# An antibody Fv against an Lrp/AsnC family regulator

The surface this antibody covers joins a helix rich in arginine and lysine, with a phenylalanine among them, to a short loop and a strand bearing acidic residues and a methionine. It belongs to an Lrp/AsnC family transcriptional regulator from Candidatus Bathyarchaeota archaeon.

Target sequence: MIEAYVLLRIKPGQDRSVFRKVKKLKRVTEMDTVYGEYDLLIKVQVETMEDLDSFIFDTVRAIKGVERSTTLITIEPPVEGKGR

Starting Fv: VH: QVQLVQSGAEVKKPGASVKVSCKASGYNIDEDYTSWVRQAPGQGIEWMGWIDPEDGDANYAQKVQGRVTMTTDRSTSTAYMDLRSLRSDDTAVYYCARDKEHFSRRSYFIEYLQVWGQGTTVTVSS VL: DVVMTQSPLSLPVTLGQPASISCRSSQSLRFNRSDTELNWFQQRPGQSPRRLIYKASDRASGVPDRFSGSGSGTDFTLKISRVEAEDVGFYYCMQTRYNPFTFGGGTKVEIK

Co-folded model of the target and the binder:
Amino acid sequence: MIEAYVLLRIKPGQDRSVFRKVKKLKRVTEMDTVYGEYDLLIKVQVETMEDLDSFIFDTVRAIKGVERSTTLITIEPPVEGKGR
Amino acid sequence: QVQLVQSGAEVKKPGASVKVSCKASGYNIDEDYTSWVRQAPGQGIEWMGWIDPEDGDANYAQKVQGRVTMTTDRSTSTAYMDLRSLRSDDTAVYYCARDKEHFSRRSYFIEYLQVWGQGTTVTVSS
Amino acid sequence: DVVMTQSPLSLPVTLGQPASISCRSSQSLRFNRSDTELNWFQQRPGQSPRRLIYKASDRASGVPDRFSGSGSGTDFTLKISRVEAEDVGFYYCMQTRYNPFTFGGGTKVEIK
């Protein structure tokens, strides 16, 4: 299981439409609005790096109104050895 | 002021279809998701699915997947739920409900089932 | 599917006294730092349900302040601080964190 945080910059006037679409995405497990260069922070859970790449390119960046995305992949803690 | 008014009671035979209407007033049907739920006699409440009126995308509970279609009509401010291949265990009161979006600069959430229709009794008997 | 377990199934109450209904989910309903996807509904005899609580603790518009919700994670409580005659009926919790959305089995509140 891979966990990642994705920051989204949204075209002015399309925030509500993007929020609606992102909220219903199964792989999105958390969603918060943020201040700054970006507008939305989402947490994503997928099984493989290939799934993550496909989800970002084919689903998230395909959403009308998403101008930009930056993906931060969380590092698994080495102490427990859990896959997430 | 905000209201959902549903079509009247229906009596159907097994194998038939039913289409329940849900007319919204006091808000624009296109602004919010609409959910459908049902309650069999003397039973709890079961969620059937929702529809996003913006793109027509619908999400159905697995139990009714393949037999249900949810639609909206912007011009009449009305949502519809069409259930096909009726069985006796589809006998229930069917409700539509508003899933109100709350959007602000600092938060986004959906108040699911904020306002309910009055219910439509569907009886399936041979 | 997320299983929602309510207790008690039947709750006889005395007018003017407090009442408490428990709801437990099979999975955590936390969506983010501030939002927990747990709802409470009231169904009076012969009526359609109405919302009482959303986000586990937020009172819906027009709901009297004698109703309050609390809890987090998997354990939730609906409280009525002083029961009135109009509070008779069924109460349902509902999770909206996971598809399909699921309801508890209901708690019948009746005046003894």
């Amino acid at each position: 299981m891979i966990e990642a945080y994705v920051l989204l910059r949204i075209k002015p006037g399309q925030d509500r439409s993007v929020f609606r679409k992102v909220k219903k995405l199964k792989r999105v497990t958390e969603m918060d609005t943020v201040y700054g260069e970006y507008d939305l922070l989402i947490k994503v859970q997928v099984e493989t790096m290939e799934d993550l790449d496909s989800f970002i390119f084919d689903t998230v960046r395909a959403i009308k109104g998403v101008e930009r995305s930056t993906t931060l992949i969380t590092i698994e803690p080495p102490v427990e050895g859990k896959g997430r | 002021q905000v209201q959902l008014v549903q079509s009247g009671a229906e009596v159907k035979k097994p194998g038939a279809s039913v289409k329940v209407s849900c007319k919204a007033s006091g808000y624009n049907i296109d602004e919010d998701y609409t959910s459908w739920v049902r309650q069999a006699p003397g039973q709890g409440i079961e969620w059937m699915g929702w529809i996003d009126p913006e793109d027509g995308d619908a999400n159905y509970a697995q139990k009714v997947q393949g037999r249900v279609t949810m639609t909206t009509d912007r011009s009449t401010s009305t949502a519809y739920m069409d259930l096909r291949s009726l069985r006796s265990d589809d006998t229930a009161v069917y409700y539509c409900a508003r899933d109100k979006e709350h959007f602000s600069r600092r938060s986004y959430f959906i108040e699911y089932l904020q306002v309910w229709g009055q219910g439509t009794t569907v009886t399936v008997s041979s | 599917d997320v299983v929602m377990t309510q207790s008690p199934l039947s709750l006889p109450v005395t007018l003017g006294q407090p009442a408490s209904i428990s709801c437990r989910s099979s999975q955590s309903l936390r969506f983010n730092r501030s939002d927990t996807e747990l709802n409470w509904f009231q169904q009076r005899p012969g009526q359609s349900p109405r919302r009482l609580i959303y986000k586990a603790s937020d009172r819906a518009s027009g709901v009297p302040d004698r109703f309050s919700g609390s809890g987090s994670g998997t354990d939730f409580t609906l409280k009525i601080s002083r029961v009135e005659a109009e509070d008779v009926g069924f109460y349902y919790c509902m999770q909206t964190r996971y598809n399909p959305f699921t309801f508890g089995g209901g708690t019948k509140v009746e005046i003894k």

All structures and binding effects described here are computed, not measured. Numbering runs sequentially along each chain. Binder residues are marked heavy or light, and all others belong to the target.

At the outset, the heavy chain mainly covers the helix, from D15 to K24, while the light chain meets K23 and the strand around E30. Each mutant is built on and compared with the reference, the best design up to that point.

## Heavy E31→G

Heavy E31, in CDR-H1, hydrogen-bonds through its backbone to R16 and R20. Predicted affinity after the swap stands above that of the starting design, and the mutant becomes the reference. Glycine keeps the backbone bond to R20, so the glutamate side chain seems dispensable, though the contacts do not clearly explain the gain.

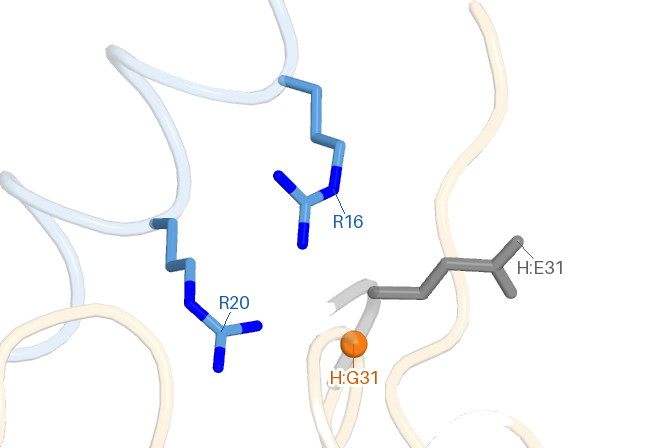
Heavy E31→G beside R16 and R20, with the old side chain gray, the new one orange and target residues blue. Dashes in these pictures mark polar contacts in a single prediction; the text counts only contacts that most of the models share.

## Heavy G31→W + heavy F103→K + heavy S104→I + light N32→K

Heavy G31 bonds to R20, heavy F103 rests against D15, R16 and F19, and heavy S104 grazes F19. Light N32 bonds to the M31 backbone and touches target D32. Together, the swaps give a severely compromised predicted affinity, and no reliable placement of the antibody emerges. A lysine near R16 may be repelled, but no swap can be singled out.

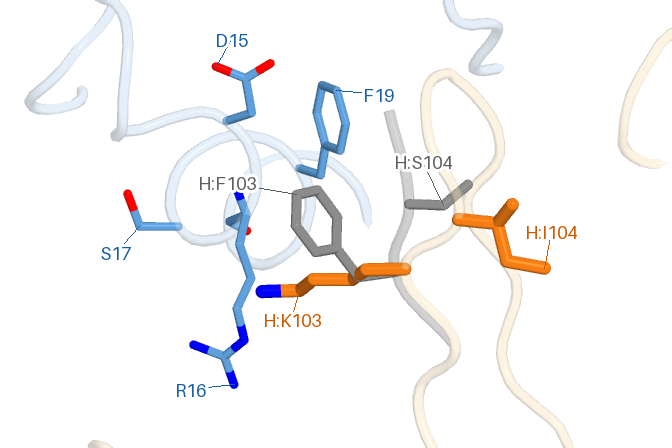
Heavy F103→K + heavy S104→I, laid onto the earlier pose near D15, R16, S17 and F19.

## Heavy Y33→D + light F31→L

Heavy Y33 lies against R20 and K24, and light F31, in CDR-L1, covers T29, E30 and M31. With both swaps, modelled binding holds about steady, and the reference is kept. The aspartate forms salt bridges with R20 and K24, while the leucine touches E30 and pairs backbone to backbone with M31. Heavy D55 loses its bridge to K24, which may offset these gains.

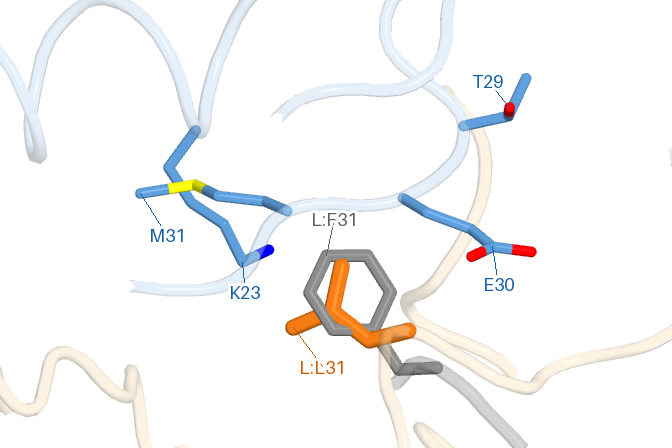
Light F31→L beside K23, T29, E30 and M31.

## Heavy F103→Y + light N99→D

Heavy F103, in CDR-H3, contacts D15, R16 and F19, whereas light N99, in CDR-L3, has no lasting partner. With these swaps, computed affinity stays roughly where it was, and neither is adopted. Tyrosine still meets R16 and F19, and the aspartate pairs with K26. That new bridge may only repay the cost of stripping water from its charges.

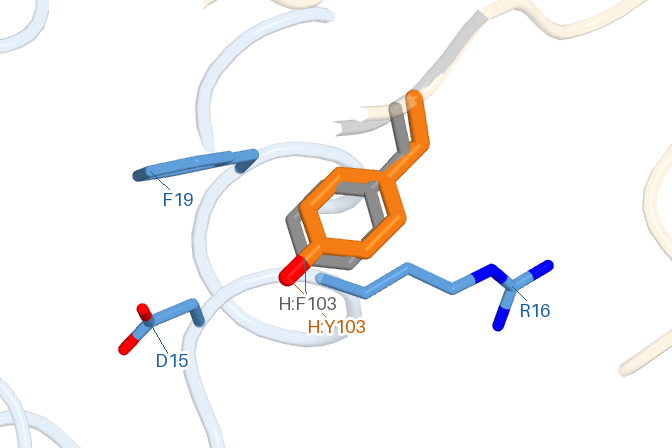
Heavy F103→Y beside D15, R16 and F19.

## Heavy Y33→D + heavy F103→Y + light F31→L + light Y98→H

Heavy Y33 and heavy F103 sit on the helix and light F31 on the strand, while light Y98 makes no persistent contact. Predicted affinity after these swaps stands above that of the reference, and all four are carried forward.

The aspartate again bridges R20 and K24, the tyrosine covers D15, R16 and F19, and the leucine reaches K23 while bonding through its backbone to M31. The histidine finds no steady partner, but heavy Y112 gains a hydrogen bond to K23. Three of these swaps appear in the earlier neutral mutants, so the gain may reflect their combination or an indirect effect of the histidine.

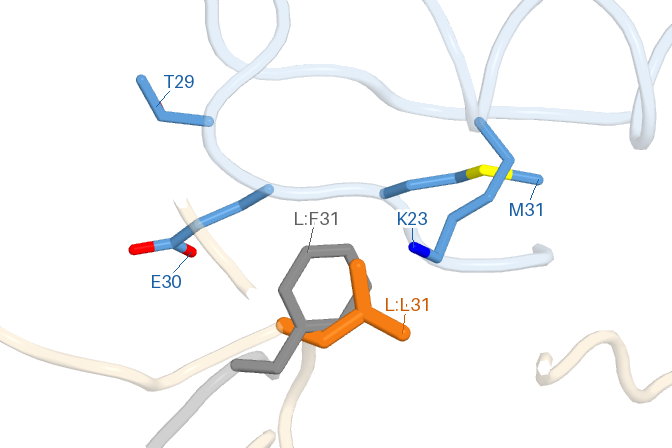
Light F31→L among K23, T29, E30 and M31.

## Heavy D52→E + light R30→S

Heavy D52, in CDR-H2, bridges R20 and K24, and light R30 pairs with E30. With these swaps, predicted binding weakens. The longer glutamate keeps both partners, but serine merely brushes T29. Losing the charge pair with E30 is the likelier cause, although the swaps are not tested apart.

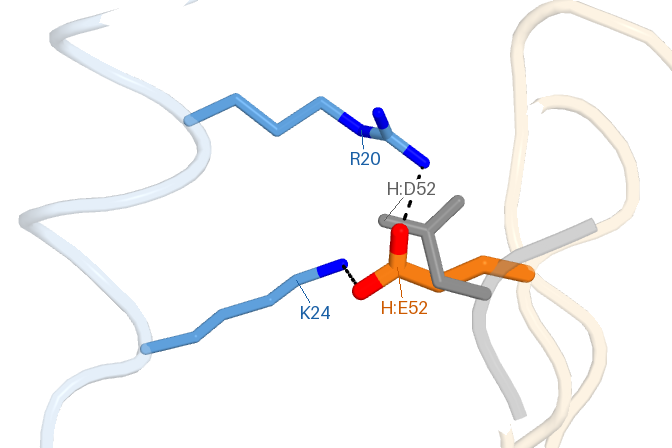
Heavy D52→E beside R20 and K24.

## Heavy N59→E

Heavy N59, in CDR-H2, only skims K26 in the target's loop. With glutamate there, expected affinity stays about where it was, and the reference is unchanged. The new side chain lies against K26 and forms a salt bridge. As with light N99→D, pairing with this lysine seems to earn little.

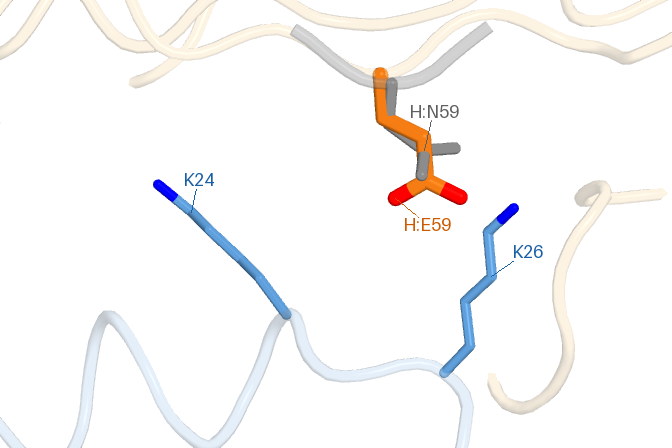
Heavy N59→E beside K24 and K26.

## Heavy D32→H + heavy D52→E + heavy Y108→R + heavy I110→Y

Heavy D32 grazes R20, and heavy D52 bridges R20 and K24. In CDR-H3, heavy Y108 nestles among F19, R20, K23 and M31, and heavy I110 leans on K23. Computed affinity after these swaps stands far below that of the reference.

The antibody shifts. The arginine pairs with D15, the glutamate just reaches S17, and neither histidine nor tyrosine holds a contact. Replacing a well-packed ring with a positive charge beside a basic helix plausibly contributes.

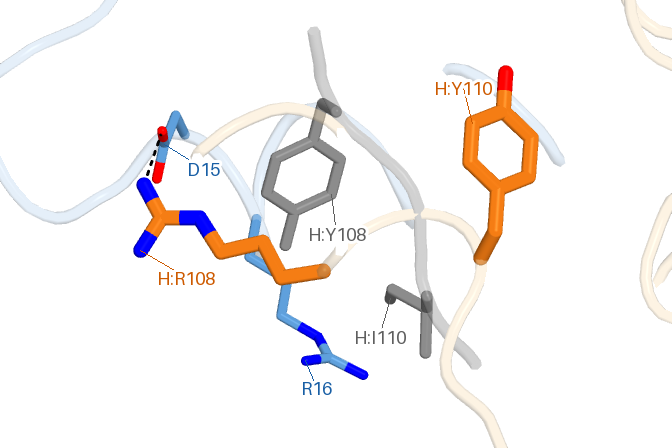
Heavy Y108→R + heavy I110→Y near D15 and R16, with the old binder laid onto the new pose.

## Heavy D32→S + light R97→S

Heavy D32 lies at the fringe of R20. Light R97, in CDR-L3, hydrogen-bonds to the backbone of V28 and T29, with its charge close to K23. Introduced into the binder, the serines give an improved predicted affinity, and this mutant becomes the reference.

Heavy S32 still only grazes R20, and light S97 scarcely reaches V28 and T29. Elsewhere, heavy D33 and heavy I110 settle against K24, and light R30 adds a bridge to target D32. Relief of repulsion at K23 may outweigh the lost hydrogen bonds, though either swap could contribute.

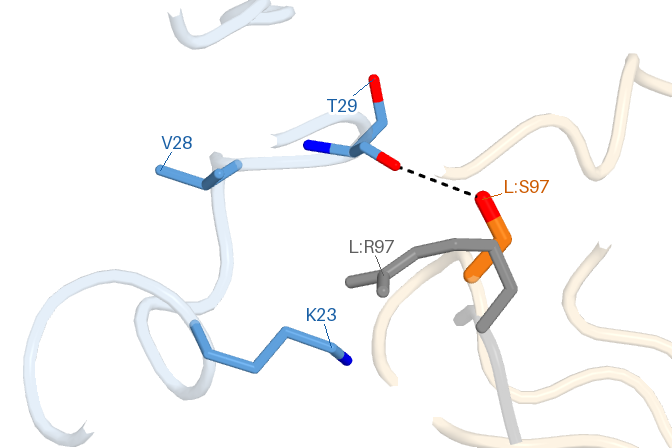
Light R97→S beside K23, V28 and T29.

## Heavy Y108→V

Heavy Y108 spans helix and strand, touching F19, R20, K23 and M31. With valine there, modelled binding weakens sharply. The short side chain reaches only F19, and heavy Y103 loses its own contact with that residue. This lone swap suggests that the ring is needed to fill the space among F19, M31 and the hydrocarbon stems of the basic residues.

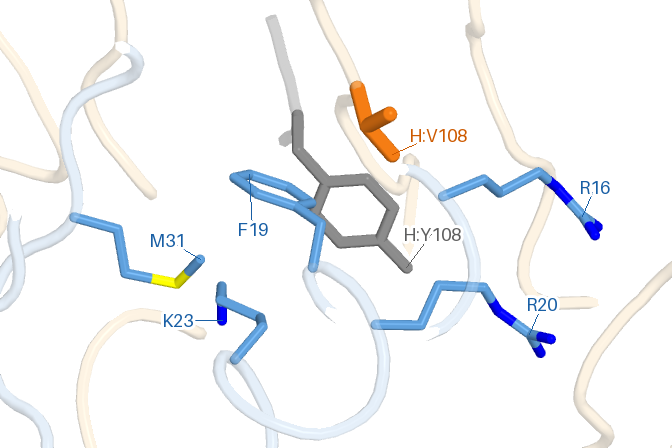
Heavy Y108→V among R16, F19, R20, K23 and M31.

## Heavy Y103→F + heavy Y108→L

Heavy Y103 rests on R16 and F19, and heavy Y108 on F19, R20, K23 and M31. With these swaps, predicted affinity falls. Phenylalanine keeps its predecessor's partners and adds D15, while leucine holds F19 and K23 but misses R20 and M31. As with valine, incomplete filling at heavy position 108 is the likely cost.

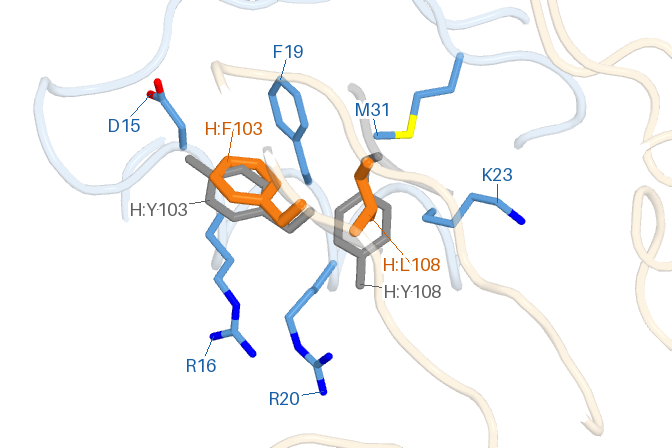
Heavy Y103→F + heavy Y108→L with D15, R16, F19, R20, K23 and M31.

## Heavy S32→R + heavy Y112→H

Heavy S32 lightly touches R20, and heavy Y112, in CDR-H3, hydrogen-bonds to K23. Expected affinity after these swaps stands far below that of the reference. Histidine preserves the bond to K23, but the arginine sits close to R16, which loses its bridge to heavy E54. Repulsion from the basic helix is a reasonable, though unisolated, explanation.

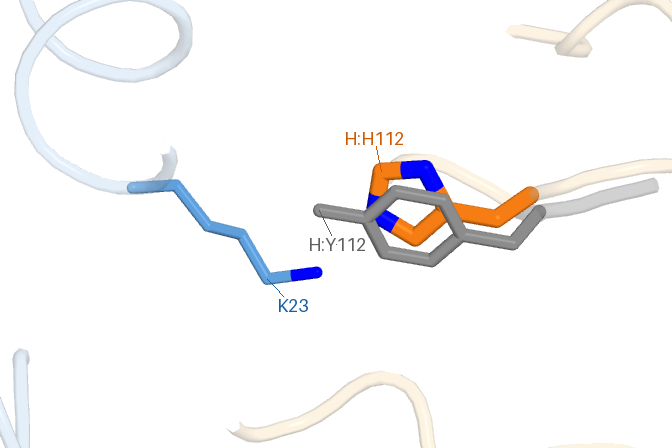
Heavy Y112→H beside K23, with the old binder laid onto the new pose.

## Heavy D52→Y + light N32→H

Heavy D52 pairs with R20 and K24, and light N32 lies against target D32. Introduced together, the swaps leave computed affinity badly compromised. The pose moves, with tyrosine resting on R20 and histidine making a backbone hydrogen bond to E30. Heavy E101 also loses its bridge to R20. Trading a small acid for a bulky neutral ring probably unsettles the charge network.

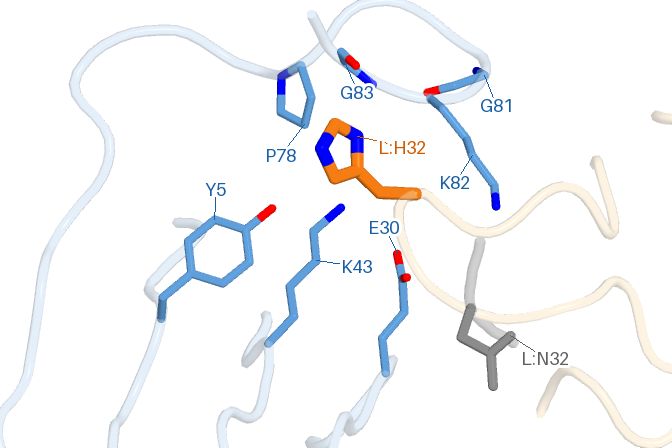
Light N32→H near E30 and surrounding target residues, with the old binder laid onto the new pose.

## Heavy I110→E

Heavy I110 lies along K23 and K24. With glutamate in its place, predicted binding weakens, even though the acid forms salt bridges with R20 and K24. Heavy D33 and heavy D52 already serve those charges, so another acid probably adds less than the nonpolar packing it removes.

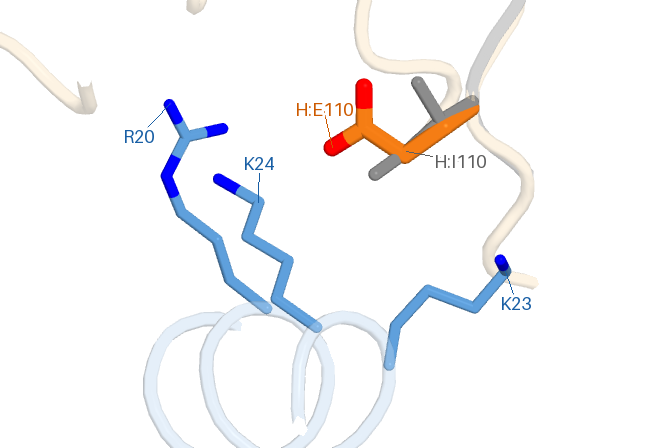
Heavy I110→E beside R20, K23 and K24.

## Heavy E101→R + heavy Y108→F + light L31→Y + light S97→N

Heavy E101 bridges R16 and R20, and heavy Y108 sits between helix and strand. Light L31 meets K23, E30 and the M31 backbone, while light S97 skims V28 and T29. With these swaps, modelled affinity falls steeply, and the bound arrangement is too uncertain to read. Charge reversal facing two arginines is the chief suspect, but the separate effects remain unknown.

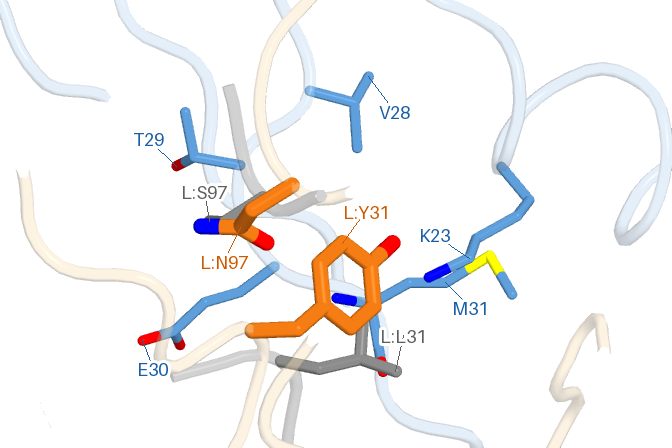
Light L31→Y + light S97→N with K23, V28, T29, E30 and M31.

## Heavy I110→A + light L31→D

Heavy I110 touches K23 and K24, and light L31 touches K23, E30 and M31. Predicted affinity after these swaps stands far below that of the reference, and no dependable pose is found. Both swaps strip nonpolar surface from around K23, and the aspartate may also be repelled by E30.

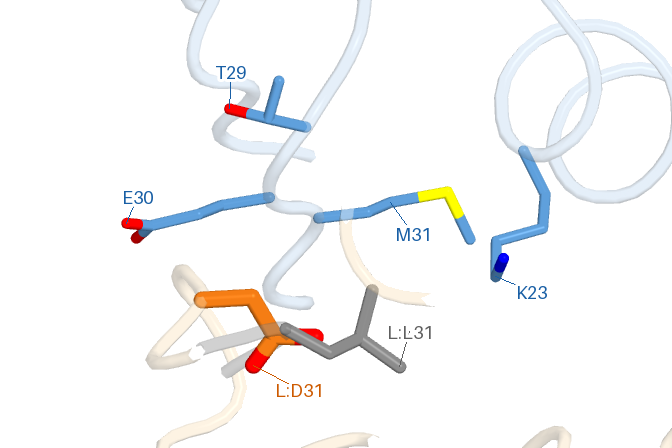
Light L31→D, laid onto the earlier pose beside K23, T29, E30 and M31.

## The resulting design and what the target favors

The best design carries heavy E31→G + heavy D32→S + heavy Y33→D + heavy F103→Y + light F31→L + light R97→S + light Y98→H. Its predicted binding is far better than that of the starting Fv, and its interface is modelled with confidence.

Final Fv: VH: QVQLVQSGAEVKKPGASVKVSCKASGYNIDGSDTSWVRQAPGQGIEWMGWIDPEDGDANYAQKVQGRVTMTTDRSTSTAYMDLRSLRSDDTAVYYCARDKEHYSRRSYFIEYLQVWGQGTTVTVSS VL: DVVMTQSPLSLPVTLGQPASISCRSSQSLRLNRSDTELNWFQQRPGQSPRRLIYKASDRASGVPDRFSGSGSGTDFTLKISRVEAEDVGFYYCMQTSHNPFTFGGGTKVEIK

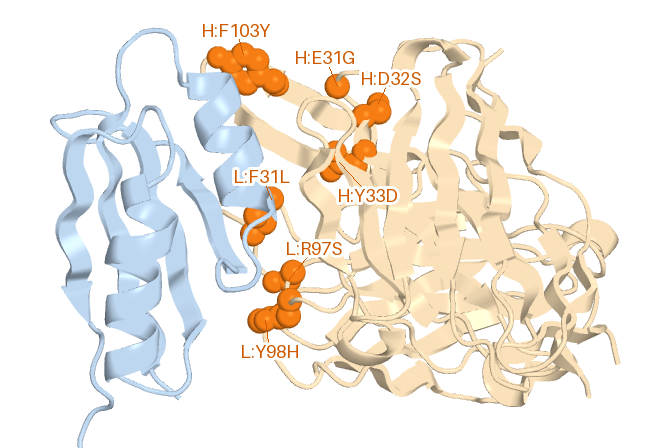
The whole final complex, with the target pale blue, the binder pale orange and side chains that differ from the start as orange spheres.

The predictions favor acids facing the basic helix: heavy D33 and heavy D52 for R20 and K24, and heavy E101 for R16 and R20. On the strand the charges are reversed, and light R30 pairs with target E30 and D32.

Between these charged regions, they favor aromatic and aliphatic packing. Heavy Y108 reaches from F19 to M31, which neither valine nor leucine manages. Heavy position 103 accepts phenylalanine or tyrosine against R16 and F19, while heavy I110 and light L31 supply nonpolar contact around K23.

They argue against shrinking those packing residues and, less directly, against positive charge near the helix, as at heavy positions 32, 101, 103 and 108 or light position 97. More acid is not always better, however. Salt bridges to K26 bring no clear predicted gain, and those made at the expense of heavy I110 bring a predicted loss.